# Side-chain replacements in a nanobody against a Gemmatimonadota protein

One leucine, set in a helix of the target, is surrounded by methionine, tyrosine and tryptophan side chains from the starting nanobody. The target is a restriction endonuclease domain-containing protein from an unclassified Gemmatimonadota bacterium, and the sequence may be just one domain of it. Nothing here is measured: all structures and effects on binding are computed predictions.

Target: MSYVLKLRDVIVGRSDLAQRDADRRTAHGAFRPGLGWELVEPIFALLPVGDVDASDEQRSRYRRARDTLALVLYAPNGALVETSRIDITPDAASSTGLTLDVGIVDETFWRR

Starting nanobody: EVQLVESGGGLVQAGGSLRLSCVASGIIISDDMMAWYRQPPGNERDWVATIILDIPTAADSVKGRFTVSRDNAKNTLYLQMNSLEPEDTATYYCWDVWSAIWGQGTLVTVSS

Predicted complex (target, then binder):
């Protein structure tokens, strides 16, 4: 069962979001690219992984570009999941080499 | 009525250059995510280049040779194509991601 990340009608990719932290309101999982990934990958590459020296201006540019994408997360049942942040980063420990990391404000997601 | 109209295609020798234009009407594209795709004869459409905000990106196969840009005053998207190769032969389409509108295409033929 996969969560689906979309750019409008285009599937960017999928994740099971198997790693969840209810206290921080975050979830992450291996990210499986869809056909739309090539459209957005350069935006997520604006802040390379582990670049702790990035300036405030570089970080602001990244956040503006990412937020302008207006990506939407859908649950396996097709319902929209309200998010506060969506990041996709390289991760050698991930089975796909990529991790989807999301802040989730949707209370339905957190309920058991 | 919303339209995207490509122009600038034609026959060019390998190593040559062309600039494609995509004129938008019925919408303002100045902050939209816009892309160029191409369809080689007998094949699927392939992504070529994308611009969002002031950030151009390009597929690896054309990186360094093709540059996407936008002129907001003319509501026009451009693709500058340099060092053209026969495998660049295709019908080129512009696409406005937010409106999901495609142009009708312009044919580029690169002779060896």
């Amino acid at each position: 069962m996969s969560y689906v990340l979309k750019l409008r009608d285009v599937i960017v990719g999928r994740s099971d979001l198997a790693q969840r932290d209810a206290d921080r309101r975050t979830a992450h999982g291996a990210f499986r690219p869809g056909l739309g990934w090539e459209l957005v990958e350069p935006i997520f590459a604006l802040l390379p992984v582990g670049d702790v020296d990035a300036s405030d201006e570089q970080r602001s540019r990244y956040r503006r570009a990412r937020d302008t994408l207006a990506l939407v997360l859908y649950a396996p049942n097709g319902a929209l999941v309200e998010t506060s942040r969506i990041d996709i980063t390289p991760d050698a420990a991930s089975s796909t080499g990529l991790t989807l990391d999301v802040g989730i404000v949707d209370e339905t997601f957190w309920r058991r | 009525e919303v339209q995207l109209v490509e122009s600038g295609g034609g026959l060019v020798q390998a190593g040559g250059s062309l600039r494609l234009s995509c004129v938008a009407s019925g919408i303002i594209i100045s902050d939209d995510m816009m892309a160029w795709y191409r369809q080689p004869p007998g094949n699927e459409r392939d992504w070529v280049a994308t611009i969002i905000l002031d950030i151009p990106t390009a597929a690896d196969s054309v990186k360094g040779r093709f540059t996407v840009s936008r002129d907001n005053a003319k509501n026009t998207l451009y693709l500058q194509m340099n060092s053209l190769e026969p495998e660049d032969t295709a019908t080129y389409y512009c696409w406005d991601v937010w409106s999901a509108i495609w142009g009708q295409g312009t044919l580029v033929t690169v002779s060896s």

Numbering runs sequentially along each chain, without an antibody scheme. Every replacement is made in the nanobody, on the best design so far, called the template.

## Ile52 to Gln

Ile52, in CDR2, lies against the target's Ile43, Thr68 and Leu69. Its replacement by Gln is predicted to give a far looser binder than the template. The variant finds no reliable binding position, probably because this largely nonpolar patch offers an amide few hydrogen-bond partners.

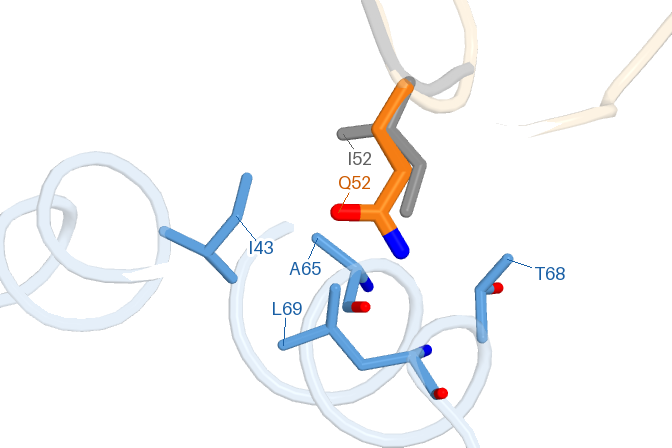
Ile52 to Gln, laid onto the template's pose near Ile43, Ala65, Thr68 and Leu69, with the old side chain gray, the new one orange and target residues blue. These views use one predicted model apiece and draw its polar contacts as dashes; the text follows the consensus of the predictions, so the two can differ.

## Trp98 to Glu

Trp98, in CDR3, rests on the target's Arg8 and shares a backbone hydrogen bond with it. Replacing it with Glu comes out as a loss for predicted binding, and the complex becomes uncertain. Glutamate could in principle pair with arginine, but a broad ring seems to be worth more here.

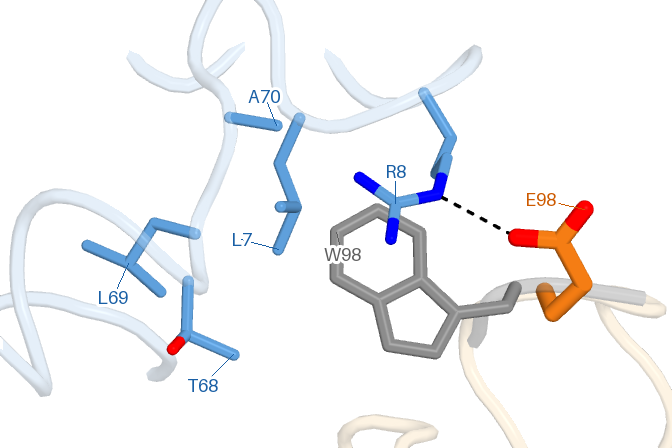
Trp98 to Glu, with the target's Leu7, Arg8, Thr68, Leu69 and Ala70.

## Leu53 to Trp

Leu53, in CDR2, meets Arg64, Ala65 and Thr68 on a target helix. Modelling suggests that Trp here hinders recognition. The ring keeps Arg64 and Ala65 but loses Thr68, and the binder's Ile52 parts from the target's Leu69. The extra bulk may unseat the loop.

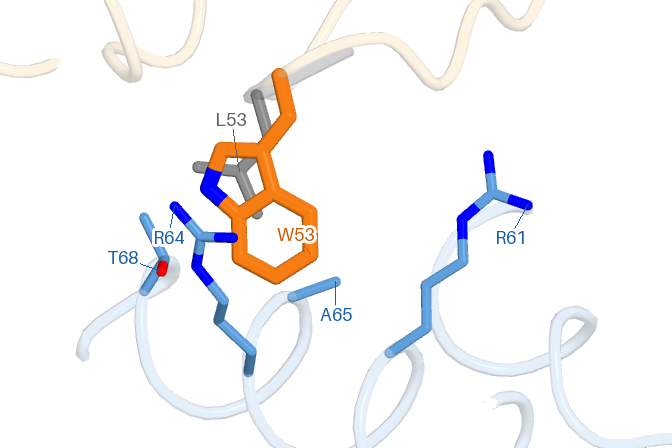
Leu53 to Trp, with the target's Arg61, Arg64, Ala65 and Thr68.

## Thr50 to Leu and Thr57 to Trp

In CDR2, Thr50 grazes the target's Leu39 and Thr57 sits against its Pro42. The variant with Leu50 and Trp57 shows much poorer predicted binding and has no dependable placement. Crowding is plausible, but either enlargement could be responsible.

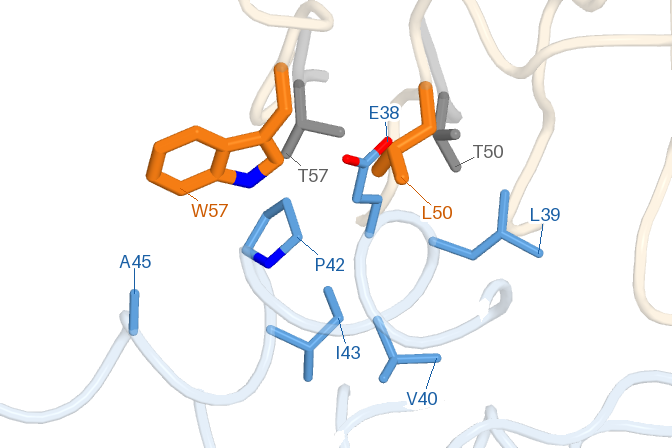
Thr50 to Leu and Thr57 to Trp, with the target's Glu38, Leu39, Val40, Pro42, Ile43 and Ala45.

## Trp95 to Ile

Trp95, in CDR3, bridges Val10 on a target strand and Leu39 on a helix. With Ile in its place, the binder is expected to grip worse. No convincing complex emerges. Isoleucine is hydrophobic too, but presumably too short to span that distance.

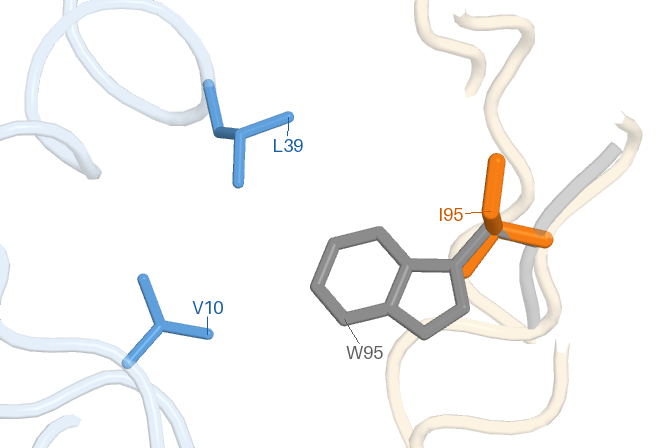
Trp95 to Ile, laid onto the template's pose beside the target's Val10 and Leu39.

## Ile52 to Leu

Ile52, in contact with the target's Ile43, Thr68 and Leu69, now becomes its isomer, Leu. Following this replacement, the target is predicted to be bound better than by the template. Leu52 touches the same residues, so the contacts alone do not explain the gain. Branching farther from the backbone may improve the fit while keeping the nonpolar character that Gln lacks. This variant becomes the template.

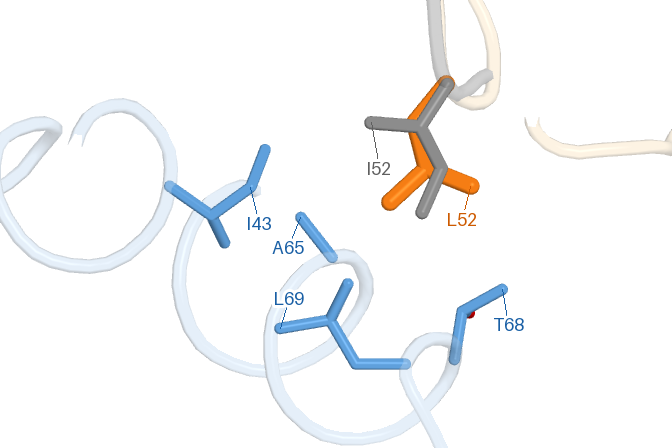
Ile52 to Leu, with the target's Ile43, Ala65, Thr68 and Leu69.

## Ile55 to Tyr

Ile55, in CDR2, leans on the target's Leu46 and Arg61. With Tyr under evaluation here, the computed result is a looser binder. Tyr55 keeps both partners, reaches Ala65 and forms a hydrogen bond to Arg61, so the contacts do not account for the loss. Accommodating the ring may cost more than it returns.

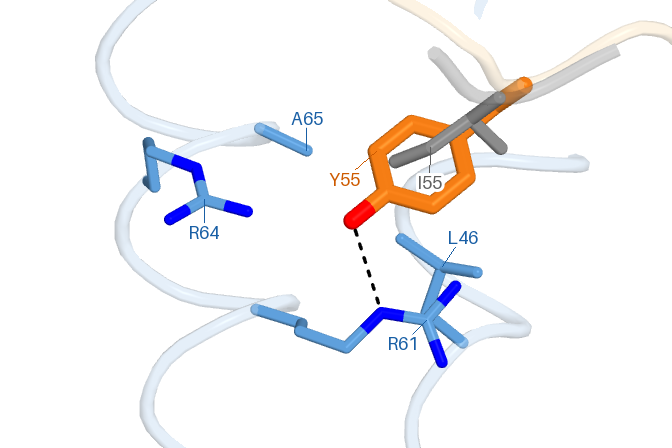
Ile55 to Tyr, with the target's Leu46, Arg61, Arg64 and Ala65.

## Leu52 to Pro and Thr57 to Leu

Leu52 covers the target's Ile43, Thr68 and Leu69, while Thr57 meets its Pro42. Replacing them with Pro and Leu respectively is a large loss for predicted binding, with no trustworthy pose. Proline shortens the side chain and constrains the backbone, which could distort CDR2, but its effect cannot be separated from that of Leu57.

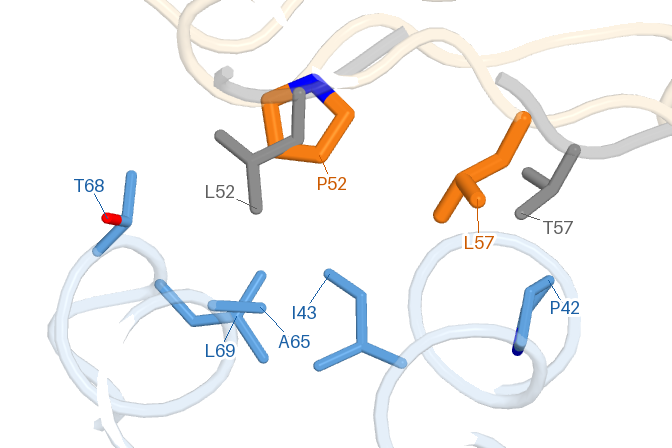
Leu52 to Pro and Thr57 to Leu, with the target's Pro42, Ile43, Ala65, Thr68 and Leu69.

## Trp98 to Phe

In the current template, Trp98 touches the target's Leu7, Arg8 and Leu69. The model suggests that Phe here enhances recognition. Phe98 retains those partners and adds Thr68. The smaller ring may settle more closely between strand and helix while still supplying the nonpolar face that Glu cannot. Phe98 joins Leu52 in the template.

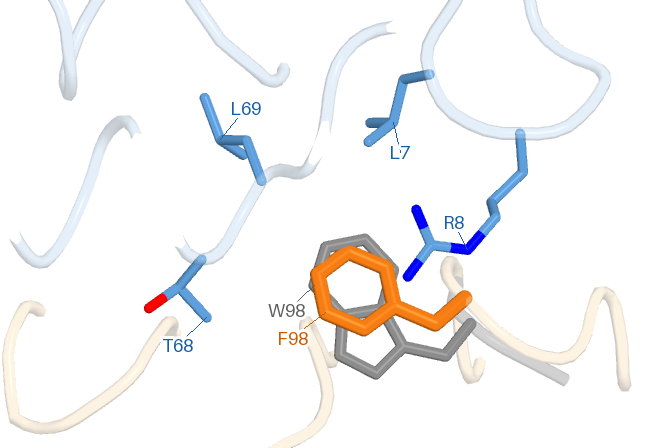
Trp98 to Phe, with the target's Leu7, Arg8, Thr68 and Leu69.

## Leu53 to Phe and Phe98 to Glu

Leu53 now contacts the target's Arg64 and Ala65, and Phe98 its Leu7, Arg8, Thr68 and Leu69. The variant carrying Phe53 and Glu98 shows far poorer computed binding, and its position on the target is unresolved. Both replacements are suspect, since a ring at 53 and Glu at 98 each fared badly in earlier variants.

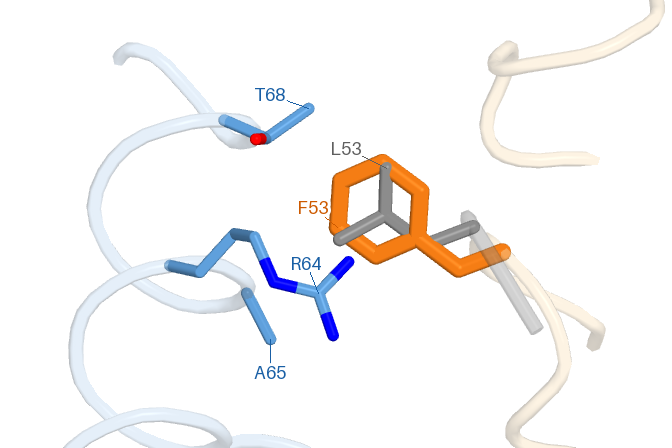
Leu53 to Phe, with the target's Arg64, Ala65 and Thr68.

## Pro56 to Ala and Ala58 to Glu

Neither Pro56 nor Ala58, both in CDR2, keeps a steady contact with the target. With Ala56 and Glu58, the binder is predicted to grip better. The new residues also make no lasting contact, and the binder's Met33 and Ile55 lose touch with the target's Leu69 and Arg61 respectively. The contacts leave the gain unexplained, though altered loop shape or charge might contribute. Neither replacement can be credited alone, and both enter the template.

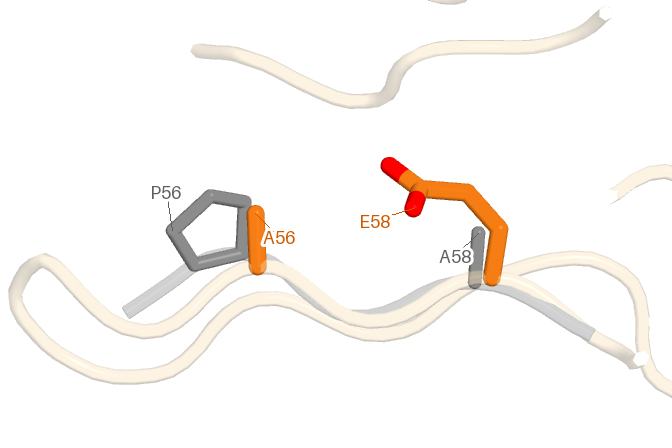
Pro56 to Ala and Ala58 to Glu, with no target residue close enough to draw.

## Thr50 to Phe

Thr50, which only brushes the target's Leu39, is replaced by Phe. Following this change, the target is expected to be bound far worse. Phe50 does reach Leu39 and Pro42, but it may be wedged into a space that suits a small residue. That would also fit the earlier pair containing Leu50.

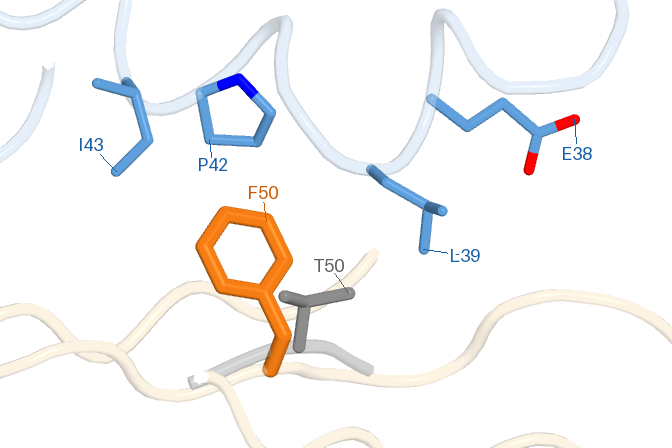
Thr50 to Phe, with the target's Glu38, Leu39, Pro42 and Ile43.

## Ile55 to Phe and Thr57 to Val

Here Ile55 lies against the target's Ile43 and Leu46, and Thr57 against its Pro42. Evaluated together, Phe55 and Val57 yield a much looser predicted binder. Phe55 keeps Leu46 but trades Ile43 for Arg61 and Ala65, while Val57 stays on Pro42. The binder's Met33 also regains the target's Leu69, and its Trp47 reaches Pro42. The result echoes Tyr55, hinting that rings fit poorly there, although losing the threonine hydroxyl could matter too.

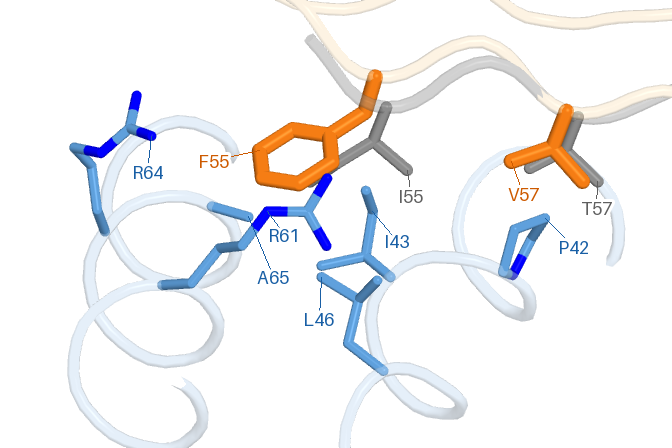
Ile55 to Phe and Thr57 to Val, with the target's Pro42, Ile43, Leu46, Arg61, Arg64 and Ala65.

## Thr57 to Ser

Thr57, beside the target's Pro42, loses a methyl group to become Ser. For predicted binding, this is essentially a non-event. Ser57 still meets Pro42, so the methyl appears dispensable. The template keeps Thr.

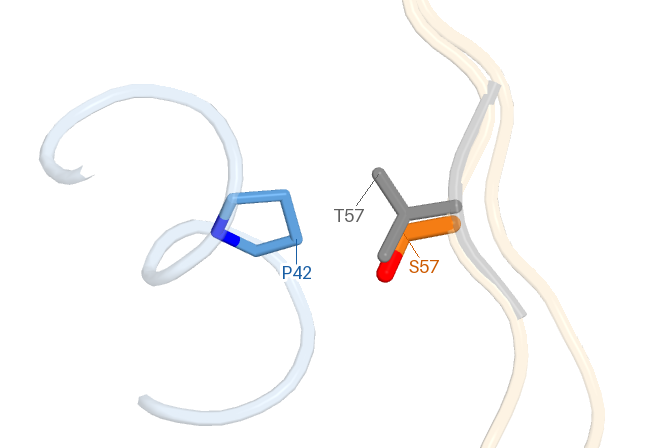
Thr57 to Ser, with the target's Pro42.

## Val97 to Asn

Val97, in CDR3, nestles against the target's Leu7. Modelling suggests that Asn here severely hinders recognition, leaving no well-defined complex. The side chains are similar in size, so the likely problem is polarity: an amide pressed against leucine gives up water without gaining a partner.

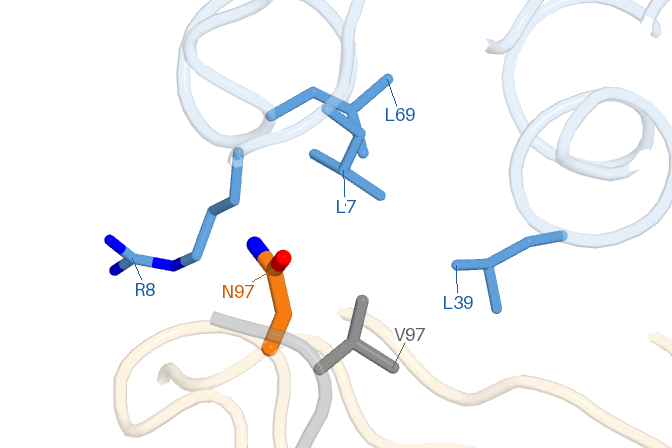
Val97 to Asn, with the target's Leu7, Arg8, Leu39 and Leu69.

## Ser30 to Glu

Ser30, in CDR1, has no persistent contact with the target. The Glu30 variant shows roughly unchanged predicted binding. The glutamate also stays clear of the target and probably faces solvent. It is not carried forward.

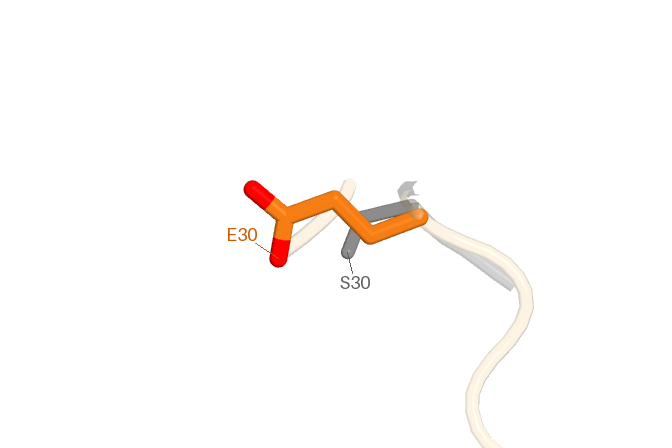
Ser30 to Glu, with no target residue near enough to show.

## Asp54 to Ile and Trp95 to His

Asp54, in CDR2, forms a salt bridge with the target's Arg61, and Trp95 spans its Val10 and Leu39. With Ile54 and His95, the binder is computed to grip far worse. Ile54 only skims Arg61, and His95 holds no steady contact. A charge pair and a large nonpolar surface disappear together, so their shares of the loss are unknown.

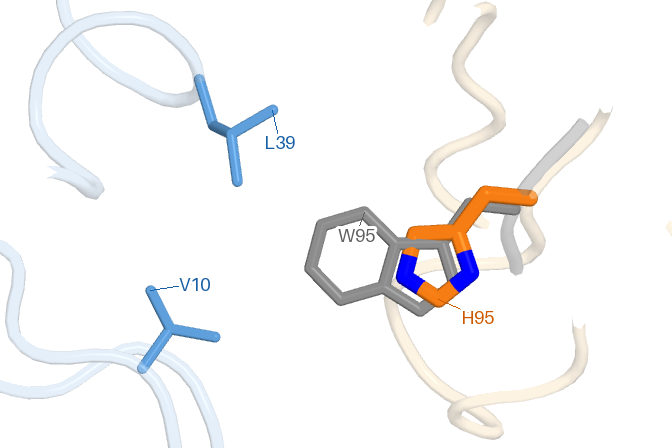
Trp95 to His, with the target's Val10 and Leu39.

## Thr57 to Phe

Thr57, still next to the target's Pro42, is replaced by Phe. Following this replacement, the target is predicted to be bound worse. Phe57 keeps Pro42, while the binder's Met33 picks up the target's Leu7 and Leu69, and its Leu52 picks up Ala65. These additions do not explain a loss. Since Ser is tolerated and the pairs containing Trp, Leu or Val all fare badly, this position may prefer a small hydroxyl-bearing side chain.

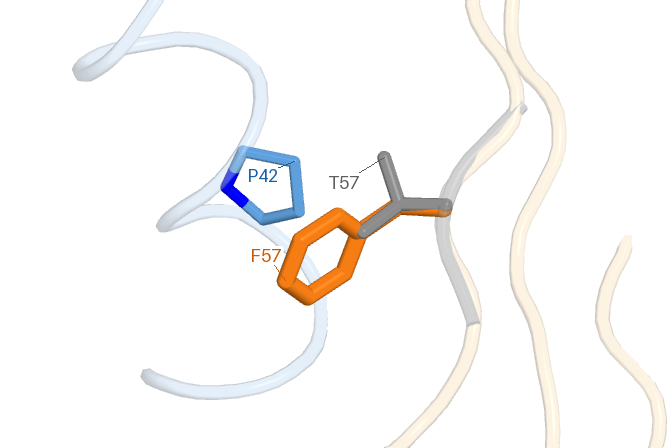
Thr57 to Phe, with the target's Pro42.

## The resulting design and what the target wants

The best design carries Ile52 to Leu, Pro56 to Ala, Ala58 to Glu and Trp98 to Phe. It is predicted to bind far better than the starting nanobody, with a confidently modelled interface.

Final nanobody: EVQLVESGGGLVQAGGSLRLSCVASGIIISDDMMAWYRQPPGNERDWVATILLDIATEADSVKGRFTVSRDNAKNTLYLQMNSLEPEDTATYYCWDVFSAIWGQGTLVTVSS

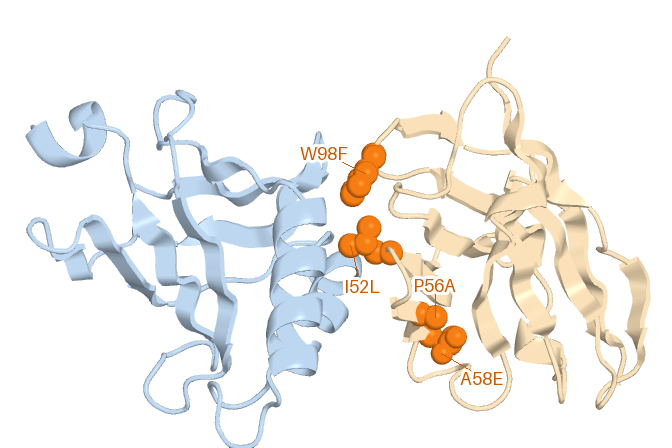
The whole final complex, with the target pale blue, the binder pale orange and side chains that differ from the start as orange spheres.

The predictions favor a closely fitted, mostly nonpolar surface. The target's Leu39 is enclosed by the binder's Met33, Tyr37 and Trp95. The framework residues Tyr37 and Trp47 also meet the target's Glu38, the tyrosine through a hydrogen bond, though neither they nor Met33 are varied here. In CDR3, the preferred side chains are a large Trp95 reaching the target's Val10, a nonpolar Val97 on its Leu7, and Phe98 across its Leu7, Arg8 and Thr68.

In CDR2, the models favor aliphatic residues: Leu52 on the target's Ile43, Thr68 and Leu69, Leu53 on its Arg64 and Ala65, and Ile55 on its Ile43 and Leu46. Position 50 does best with its small Thr, and position 57 with Thr or Ser. Ala56 and Glu58 are favored as a pair, despite lying off the contact surface. The salt bridge from Asp54 to the target's Arg61 seems worth keeping, although it is never tested alone.

The predictions disfavor polar or charged replacements at 52, 97 and 98, smaller residues at 95, and aromatic rings at 50, 53, 55 and 57. At this site, added contacts often come with weaker predicted binding, so the shape and polarity of a side chain are better guides than how much it touches.